Substitutions in an antibody Fv designed against a Streptomyces DUF6415 protein

The target was a DUF6415 family natural product biosynthesis protein from an unclassified Streptomyces, possibly just one domain of it.

Target sequence: MLGLLRRWAWTALDSEAVLDDVATALDGMTPSEEAIGTFVRRLRGHLMQLVDIAVSTRVRQKSAYADILIQQARALRAEEMPGGHHRGVPHLRRTAWFVSELLDQLVALGSIEGAA

Starting Fv, numbered sequentially along each chain: VH: QVQLVQSGGEVKKPGASVKVSCKASGYTKSIQDASWVRQAPGQGLEWMGWINSVFREINYEQKFQGRVTMTTDTSTGTAYMELRSLTSDDTAVYYCARELRLFGETSLRGGMDVWGQGTTVTVSS VL: DIQLTQSPDSLAVSLGERATINCKSSQSLLSSNNKLNGLAWYQQKPGQPPKLLIYWGSYRESGVPDRFSGSGSGTDFTLTISSLQAEDVAVYYCQQLTNEPSTFGGGTKVDIK

This is the structural model for those sequences.
Amino acid sequence: MLGLLRRWAWTALDSEAVLDDVATALDGMTPSEEAIGTFVRRLRGHLMQLVDIAVSTRVRQKSAYADILIQQARALRAEEMPGGHHRGVPHLRRTAWFVSELLDQLVALGSIEGAA
Amino acid sequence: QVQLVQSGGEVKKPGASVKVSCKASGYTKSIQDASWVRQAPGQGLEWMGWINSVFREINYEQKFQGRVTMTTDTSTGTAYMELRSLTSDDTAVYYCARELRLFGETSLRGGMDVWGQGTTVTVSS
Amino acid sequence: DIQLTQSPDSLAVSLGERATINCKSSQSLLSSNNKLNGLAWYQQKPGQPPKLLIYWGSYRESGVPDRFSGSGSGTDFTLTISSLQAEDVAVYYCQQLTNEPSTFGGGTKVDIK
Repeated sequence: MLGLLRRWAWTALDSEAVLDDVATALDGMTPSEEAIGTFVRRLRGHLMQLVDIAVSTRVRQKSAYADILIQQARALRAEEMPGGHHRGVPHLRRTAWFVSELLDQLVALGSIEGAA
Repeated sequence: QVQLVQSGGEVKKPGASVKVSCKASGYTKSIQDASWVRQAPGQGLEWMGWINSVFREINYEQKFQGRVTMTTDTSTGTAYMELRSLTSDDTAVYYCARELRLFGETSLRGGMDVWGQGTTVTVSS
Repeated sequence: DIQLTQSPDSLAVSLGERATINCKSSQSLLSSNNKLNGLAWYQQKPGQPPKLLIYWGSYRESGVPDRFSGSGSGTDFTLTISSLQAEDVAVYYCQQLTNEPSTFGGGTKVDIK
């Protein structure tokens, strides 16, 4: 069951939701302070799911760039949420960039099937 | 797999402008950064500049400063490069590319892993 | 601006033999922060965009044959093709990405002898 749950989480990746959240976070509109926290939490969820897929498909052994990217993504996830709107928007966009970049690498390396 | 698809070739007269588009296709509909490189016939590669919409950074090579504008449209996943005041010396194939880039306070660029097919711009009288 | 000097300008090598291309930088490309060199190698065939072979001086891009290797650090870098194949006939470029503006070497044309 536990091995199937890890594979299930990978196969349950909602790539459209990931792409929509990335696009919204990067579109240049400034969200409210309350919305930033919710958005960052959702993007961090996507990021953790992508890291899990990367580890389970041995991406770190296939690419030095992807390995360092995963290390940095884990560090980003562990950061405290910046206080206030001024620092929150840059953090939101930085988080969205990591989600987008890790997704790109997983597709390029064959760990995730690319969207049509 | 990520691909970059560029607009078609153009013939221009001296003094005109050209605007080349570069659209990400495949799974990502967003292009967060783009580098632009050109290659004159029979010549080597020449870096023109780079734009990143996530970090709001733009850097142009000095010889193009004042004549080039690089933009992105994140809603369509498209990057643009406009070069103004064209001369015959601007006849080249123009490429867009995505870089491998370490994230952090300082970016360390790893090279251009995805390239567009190139756009031939011919400037003749 | 960092200047890159490639040598030789052209090279003819018999099939199955080693080809060696050098790239010399006017300034060190080694980042003190992460100890990586901002140097890439590209292969370009006629009518095609460049293809990334090596990044950070010595890391092979996914899908690149293991006969291609990069070495060096700081100012002196080498691309080696350990056993030249017919499909390796191309122009090879180094690029530095350590400092802006990014710059390319002048290229090395590799032909079969």

The structures and the effects on binding described here were all computed, and none was measured.

The first mutant changed heavy-chain glutamine 32 to lysine and heavy-chain arginine 101 to proline. Predicted affinity fell sharply. Gln32 had rested against the target's Leu26 and Trp97, and Arg101 had made a backbone hydrogen bond to target Tyr65. The mutant could not be placed reliably on the target, so neither its contacts nor each substitution's share of the loss could be established.

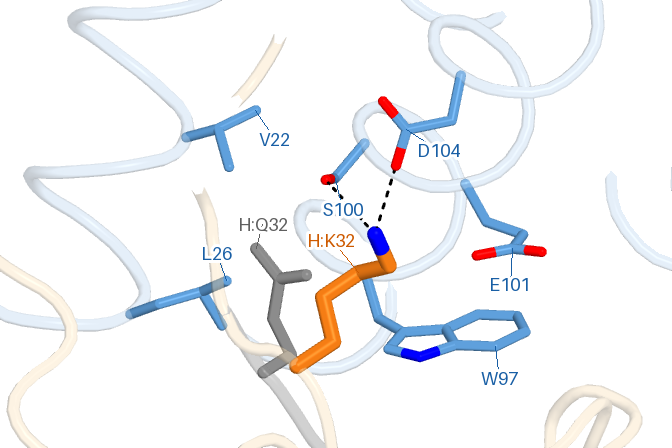
Heavy-chain glutamine 32 to lysine near target Leu26 and Trp97, with the old side chain in gray, the new one in orange and target residues in blue. These views use one predicted model apiece and draw its polar contacts as dashes; some don't hold up in repeat predictions, and the text doesn't count them.

Changing heavy-chain phenylalanine 103 to tyrosine left predicted affinity about level. The new ring kept the contact with target Trp97 but lost the one with Arg94, while heavy-chain Thr28 reached target Leu103. The added hydroxyl apparently brought no net benefit, and the starting design stayed in place.

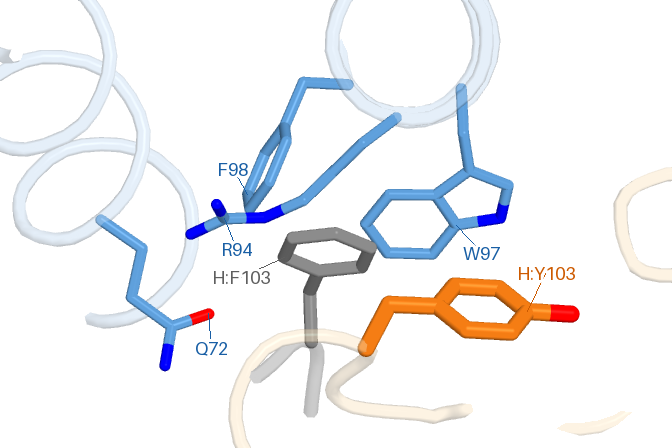
Heavy-chain phenylalanine 103 to tyrosine, with target Arg94 and Trp97.

Heavy-chain glutamine 32 to arginine was combined with heavy-chain phenylalanine 103 to methionine, and predicted affinity rose. Arg32 still lay against target Leu26 and traded the Trp97 contact for a salt bridge with Asp27, which heavy-chain Thr74 now touched too. Met103 held on to target Trp97 but not Arg94. Arginine plausibly suited a hydrophobic residue next to an acid, having a long aliphatic stem and a positive tip, though neither substitution was tested alone. Both were carried forward.

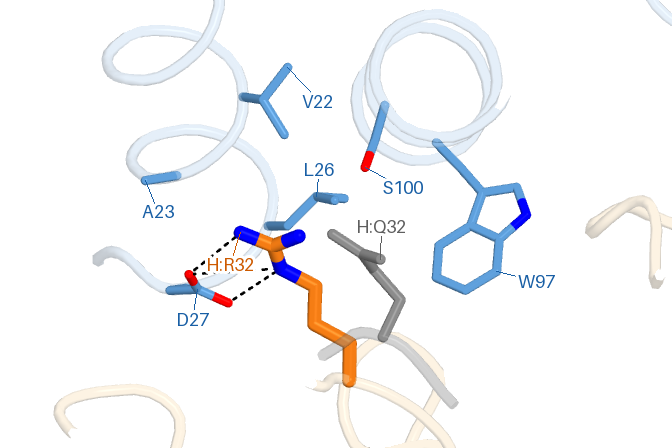
Heavy-chain glutamine 32 to arginine, with target Leu26, Asp27 and Trp97.

On that background, heavy-chain leucine 100 to arginine raised predicted affinity again. Both side chains packed against target Tyr65, and the neighboring heavy-chain Arg101 gained a backbone hydrogen bond to target Trp97. Arginine's flat, charged end can lie favorably against an aromatic ring, so it may have been a better partner for Tyr65 than leucine was. This became the best design so far.

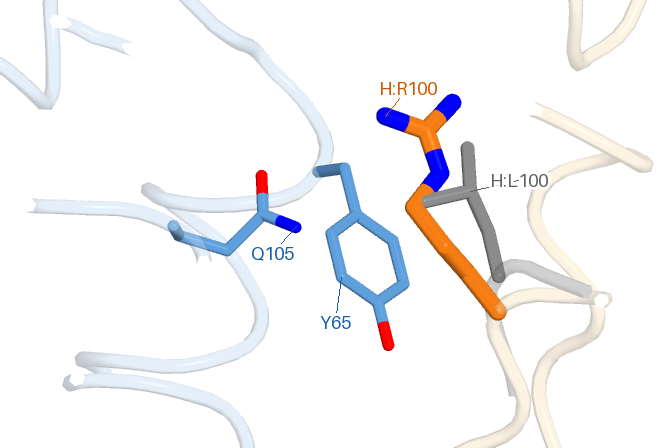
Heavy-chain leucine 100 to arginine, with target Tyr65 and Gln105.

With heavy-chain arginine 100 to tyrosine, predicted affinity hardly moved. Tyrosine also lay against target Tyr65, and heavy-chain Met103 gained a backbone hydrogen bond to target Gln72. In exchange, heavy-chain Asp33 and Arg101 lost their contacts with target Trp97, and heavy-chain Phe55 left target Arg93. A positive charge thus seemed dispensable if another flat, polar group took its place. Arg100 was retained.

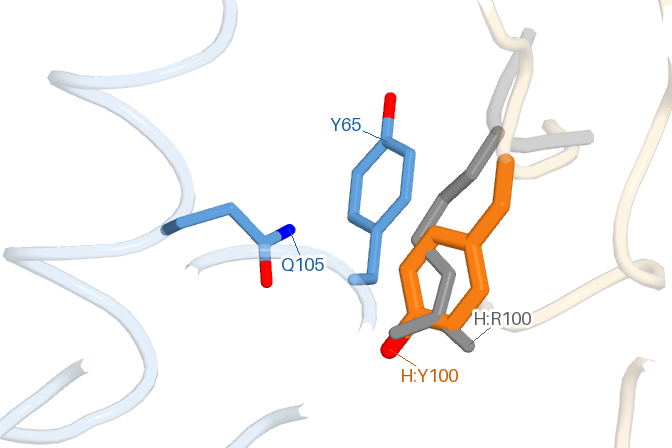
Heavy-chain arginine 100 to tyrosine, with target Tyr65 and Gln105.

The next mutant paired heavy-chain arginine 101 to proline with heavy-chain aspartate 113 to isoleucine. Predicted affinity dropped steeply. The Fv shifted, and Pro101 touched the target's Tyr65, Ile68, Leu69 and Trp97, with its backbone hydrogen bond going to Gln72 instead of Trp97. Ile113 met target Tyr65, whereas the aspartate had only grazed Gln105. Meanwhile heavy-chain Asp33 and Phe55 both came off target Trp97. New contacts at the substituted positions evidently did not make up for disturbing the existing fit, and the pair was discarded.

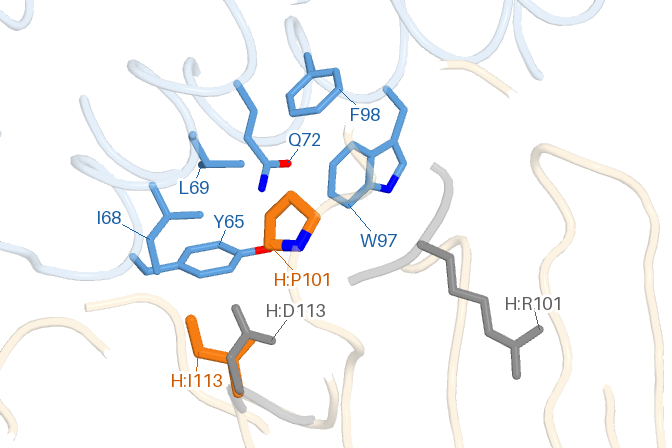
Heavy-chain arginine 101 to proline and aspartate 113 to isoleucine near target Tyr65, Gln72 and Trp97, with the old binder laid onto the new pose.

A large fall in predicted affinity followed heavy-chain arginine 100 to tryptophan. The Fv took up a different pose, with the new residue against target Trp97 instead of Tyr65. Since tyrosine had been tolerated, the likely difficulty was fitting the wider double ring into the original arrangement.

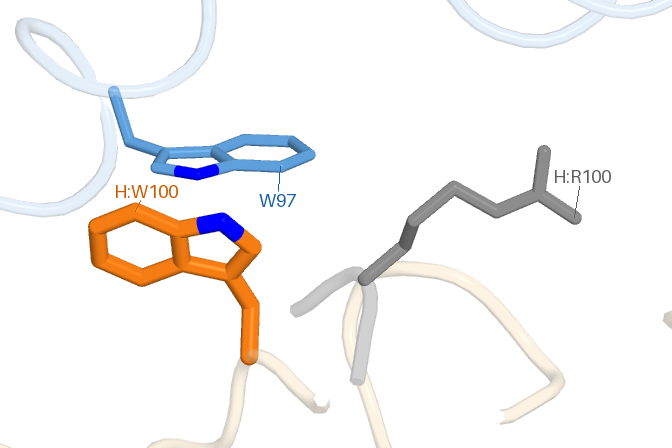
Heavy-chain arginine 100 to tryptophan beside target Trp97, with the old binder laid onto the new pose.

Heavy-chain asparagine 52 to isoleucine made no appreciable difference to predicted affinity. Asparagine had only brushed target Trp97, while isoleucine packed against it, and heavy-chain Leu102 also reached target Gln72. Trp97 already had several partners, so one more may have added little. The substitution was not kept.

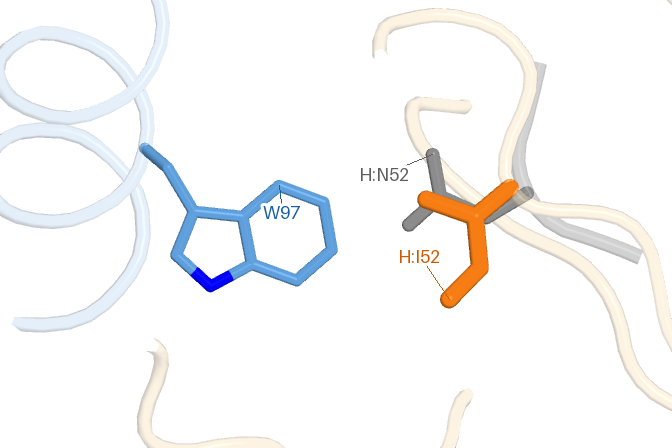
Heavy-chain asparagine 52 to isoleucine, with target Trp97.

Predicted affinity also held steady for light-chain tyrosine 59 to valine. Either residue touched target Ala64, suggesting that this small contact did not need a ring. Light-chain Tyr55 lost its hydrogen bond to the Ala64 backbone, and heavy-chain Leu102 picked up target Glu101. The best design so far was unchanged.

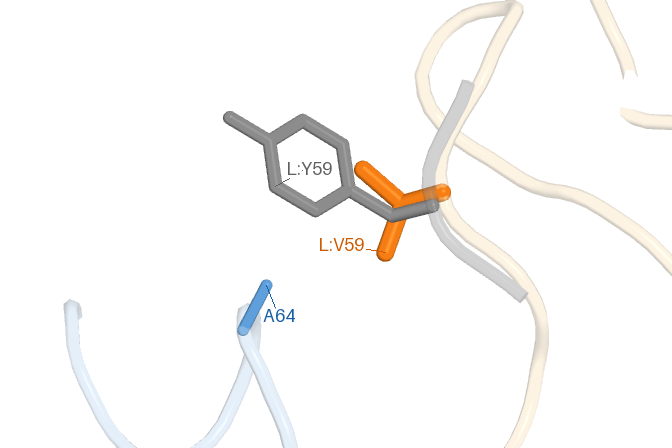
Light-chain tyrosine 59 to valine, with target Ala64.

When heavy-chain arginine 32 to glutamate was made together with light-chain tyrosine 55 to phenylalanine, predicted affinity fell a long way. Arg32 had touched target Leu26 and Trp97 and paired with Asp27, but glutamate found no stable partner, as might be expected of one acid facing another. Phe55 on the light chain still lay against target Ala64 and Tyr65, but without a hydroxyl it lost the hydrogen bonds to their backbone. Either loss, or both, could have been responsible.

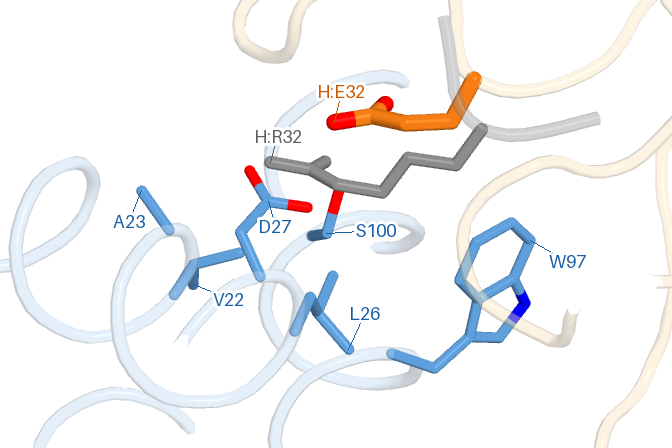
Heavy-chain arginine 32 to glutamate, with target Leu26, Asp27 and Trp97.

Light-chain tyrosine 55 to glutamate, on its own, lowered predicted affinity greatly. Both the packing and the hydrogen bonds at target Ala64 and Tyr65 disappeared, leaving only a glancing contact with Tyr65. Heavy-chain Asp33 and Phe55 also lost target Trp97 and Arg93, respectively. This framework tyrosine appeared to be an anchor, offering a ring and a hydrogen-bond donor that glutamate could not replace.

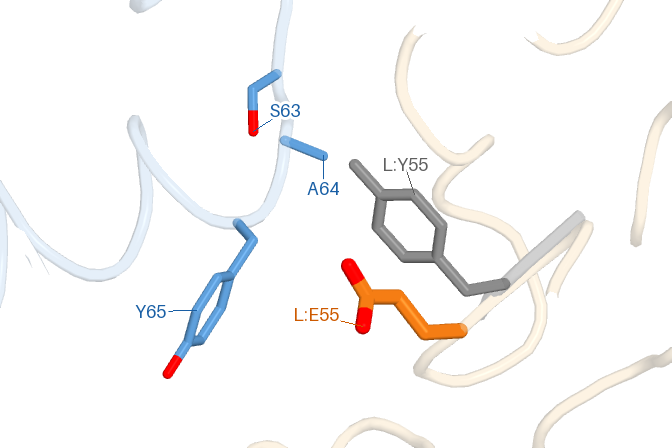
Light-chain tyrosine 55 to glutamate, with target Ser63, Ala64 and Tyr65.

For heavy-chain asparagine 52 to aspartate plus heavy-chain arginine 100 to asparagine, predicted affinity fell. Asp52 lacked even the marginal contact with target Trp97, while Asn100 still touched target Tyr65. The same three heavy-chain contacts were lost as in the neutral Tyr100 mutant, so they did not explain the drop. Asparagine may have offered Tyr65 too little surface, or the new charge at 52 may have been unwelcome.

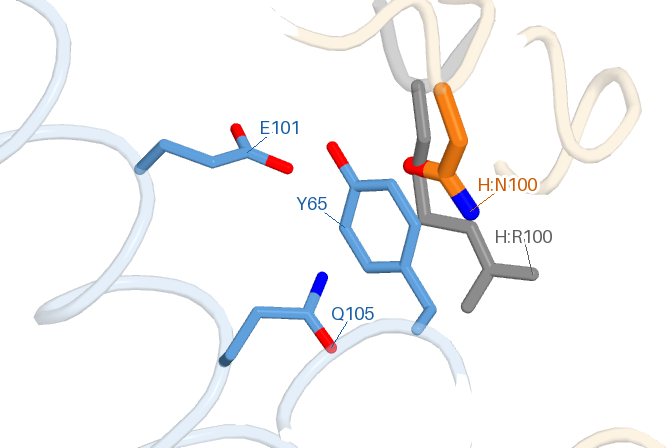
Heavy-chain arginine 100 to asparagine, with target Tyr65, Glu101 and Gln105.

Another mutant reverted heavy-chain arginine 100 to leucine and changed light-chain lysine 35 to glycine. Predicted affinity went down. Leucine stayed against target Tyr65, but heavy-chain Arg101 lost its hydrogen bond to target Trp97. Light-chain position 35 had no lasting contact in either form. The result matched the earlier preference for arginine over leucine, although an indirect effect of the glycine could not be excluded.

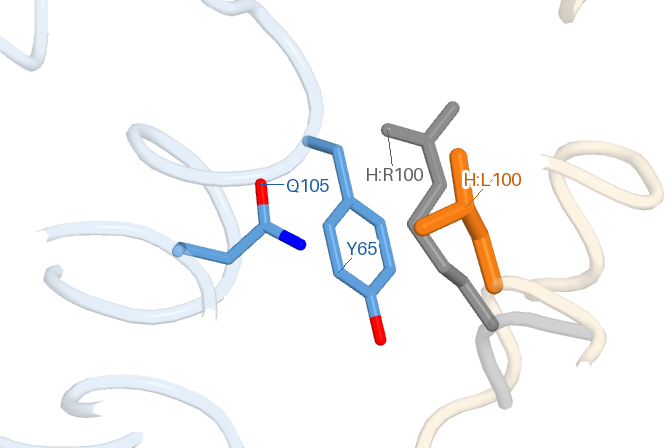
Heavy-chain arginine 100 to leucine, with target Tyr65 and Gln105.

Heavy-chain leucine 102 to lysine also reduced predicted affinity. Leucine had nestled against the target's Tyr65 and Leu69, whereas lysine lay against Gln72 and Phe98, and the heavy-chain Asp33 and Phe55 contacts with target Trp97 and Arg93 were lost. A charged tip was probably a poor match for this hydrophobic patch, and Leu102 stayed.

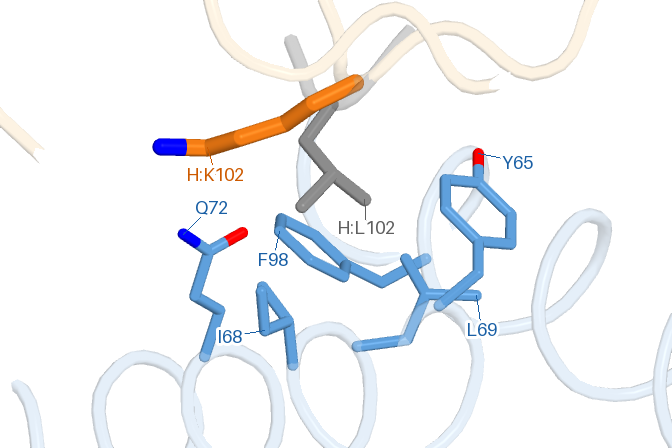
Heavy-chain leucine 102 to lysine, with target Tyr65, Leu69, Gln72 and Phe98.

Predicted affinity was essentially unchanged by heavy-chain glycine 110 to alanine. Alanine reached target Tyr65 where glycine had made no consistent contact, while heavy-chain Arg101 lost its hydrogen bond to target Trp97. Once again that bond looked expendable by itself. The alanine was not adopted.

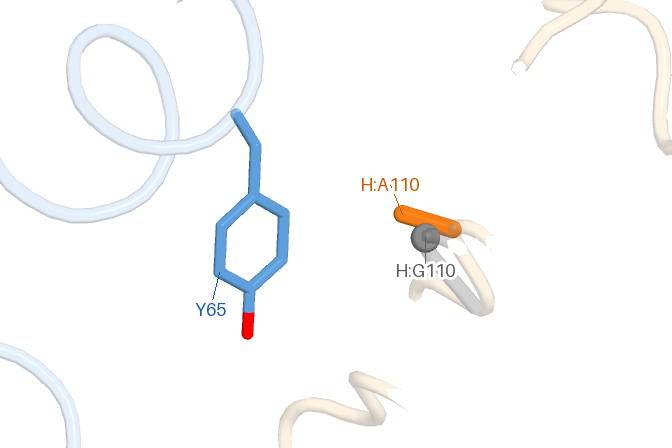
Heavy-chain glycine 110 to alanine, with target Tyr65.

Changing heavy-chain methionine 103 to tyrosine increased predicted affinity. Tyr103 kept the packing on target Trp97 and added a backbone hydrogen bond to Arg94. Heavy-chain Gly104 made another to Arg94, and heavy-chain Leu102 reached target Gln72. The ring may have seated the loop better than flexible methionine did. Tyrosine had earlier been no better than phenylalanine, but that was a different comparison, made before Arg32 and Arg100 were present. This became the best design so far.

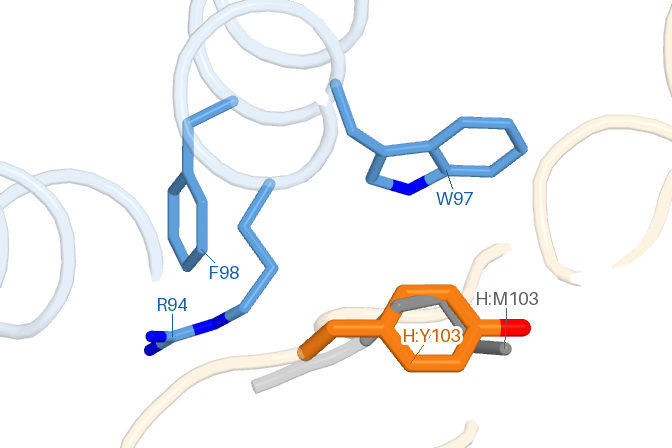
Heavy-chain methionine 103 to tyrosine, with target Arg94, Trp97 and Phe98.

Heavy-chain arginine 101 to proline was then made alone, and predicted affinity plunged. Proline touched target Trp97 but lost the backbone hydrogen bond to it. Heavy-chain Asp33 and Asn52 came away from Trp97, and heavy-chain Arg56 ended up near the like-charged target Arg93. Since other mutants had lost that hydrogen bond harmlessly, the cause was more likely proline's constraint on the loop or the removal of the arginine side chain. The substitution was rejected.

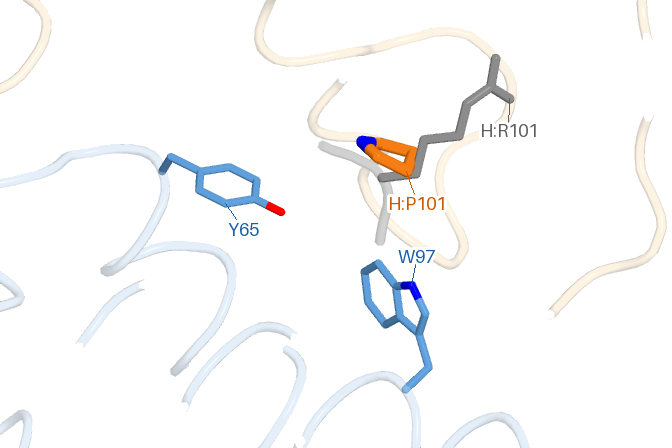
Heavy-chain arginine 101 to proline, with target Tyr65 and Trp97.

The best design overall carried three heavy-chain substitutions: glutamine 32 to arginine, leucine 100 to arginine and phenylalanine 103 to tyrosine. Its predicted affinity was far above that of the starting design, and its interface was modelled with confidence.

Final sequence: VH: QVQLVQSGGEVKKPGASVKVSCKASGYTKSIRDASWVRQAPGQGLEWMGWINSVFREINYEQKFQGRVTMTTDTSTGTAYMELRSLTSDDTAVYYCARERRLYGETSLRGGMDVWGQGTTVTVSS VL: DIQLTQSPDSLAVSLGERATINCKSSQSLLSSNNKLNGLAWYQQKPGQPPKLLIYWGSYRESGVPDRFSGSGSGTDFTLTISSLQAEDVAVYYCQQLTNEPSTFGGGTKVDIK

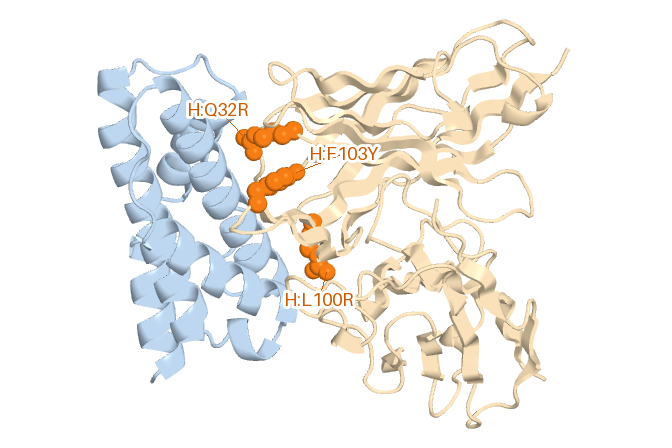
The whole final complex, with the target in pale blue, the binder in pale orange and the side chains that differ from the start as orange spheres.

Overall, the predictions favored a binder that gripped the surfaces around the target's Tyr65 and Trp97 together. At the first, they favored light-chain Tyr55 for packing and backbone hydrogen bonds, arginine or tyrosine at heavy-chain 100, and hydrophobic leucine at heavy-chain 102. At the second, they favored tyrosine over methionine at heavy-chain 103, with heavy-chain Asp33, Val54 and Phe55 also surrounding Trp97. The target's acids were met by arginines, with heavy-chain Arg32 at Asp27 and heavy-chain Arg98 at Glu101 and Asp104. Arg98 was never varied, nor were heavy-chain Tyr27 and light-chain Trp56, each of which touched several target residues.

The predictions disfavored proline at heavy-chain 101, tryptophan at heavy-chain 100, lysine at heavy-chain 102 and glutamate at light-chain 55. Glutamate at heavy-chain 32 also looked unsuitable, though it was only tested in a pair. Extra hydrophobic contact at heavy-chain 52 or 110 brought no predicted gain, and light-chain 59 did about as well with valine as with tyrosine.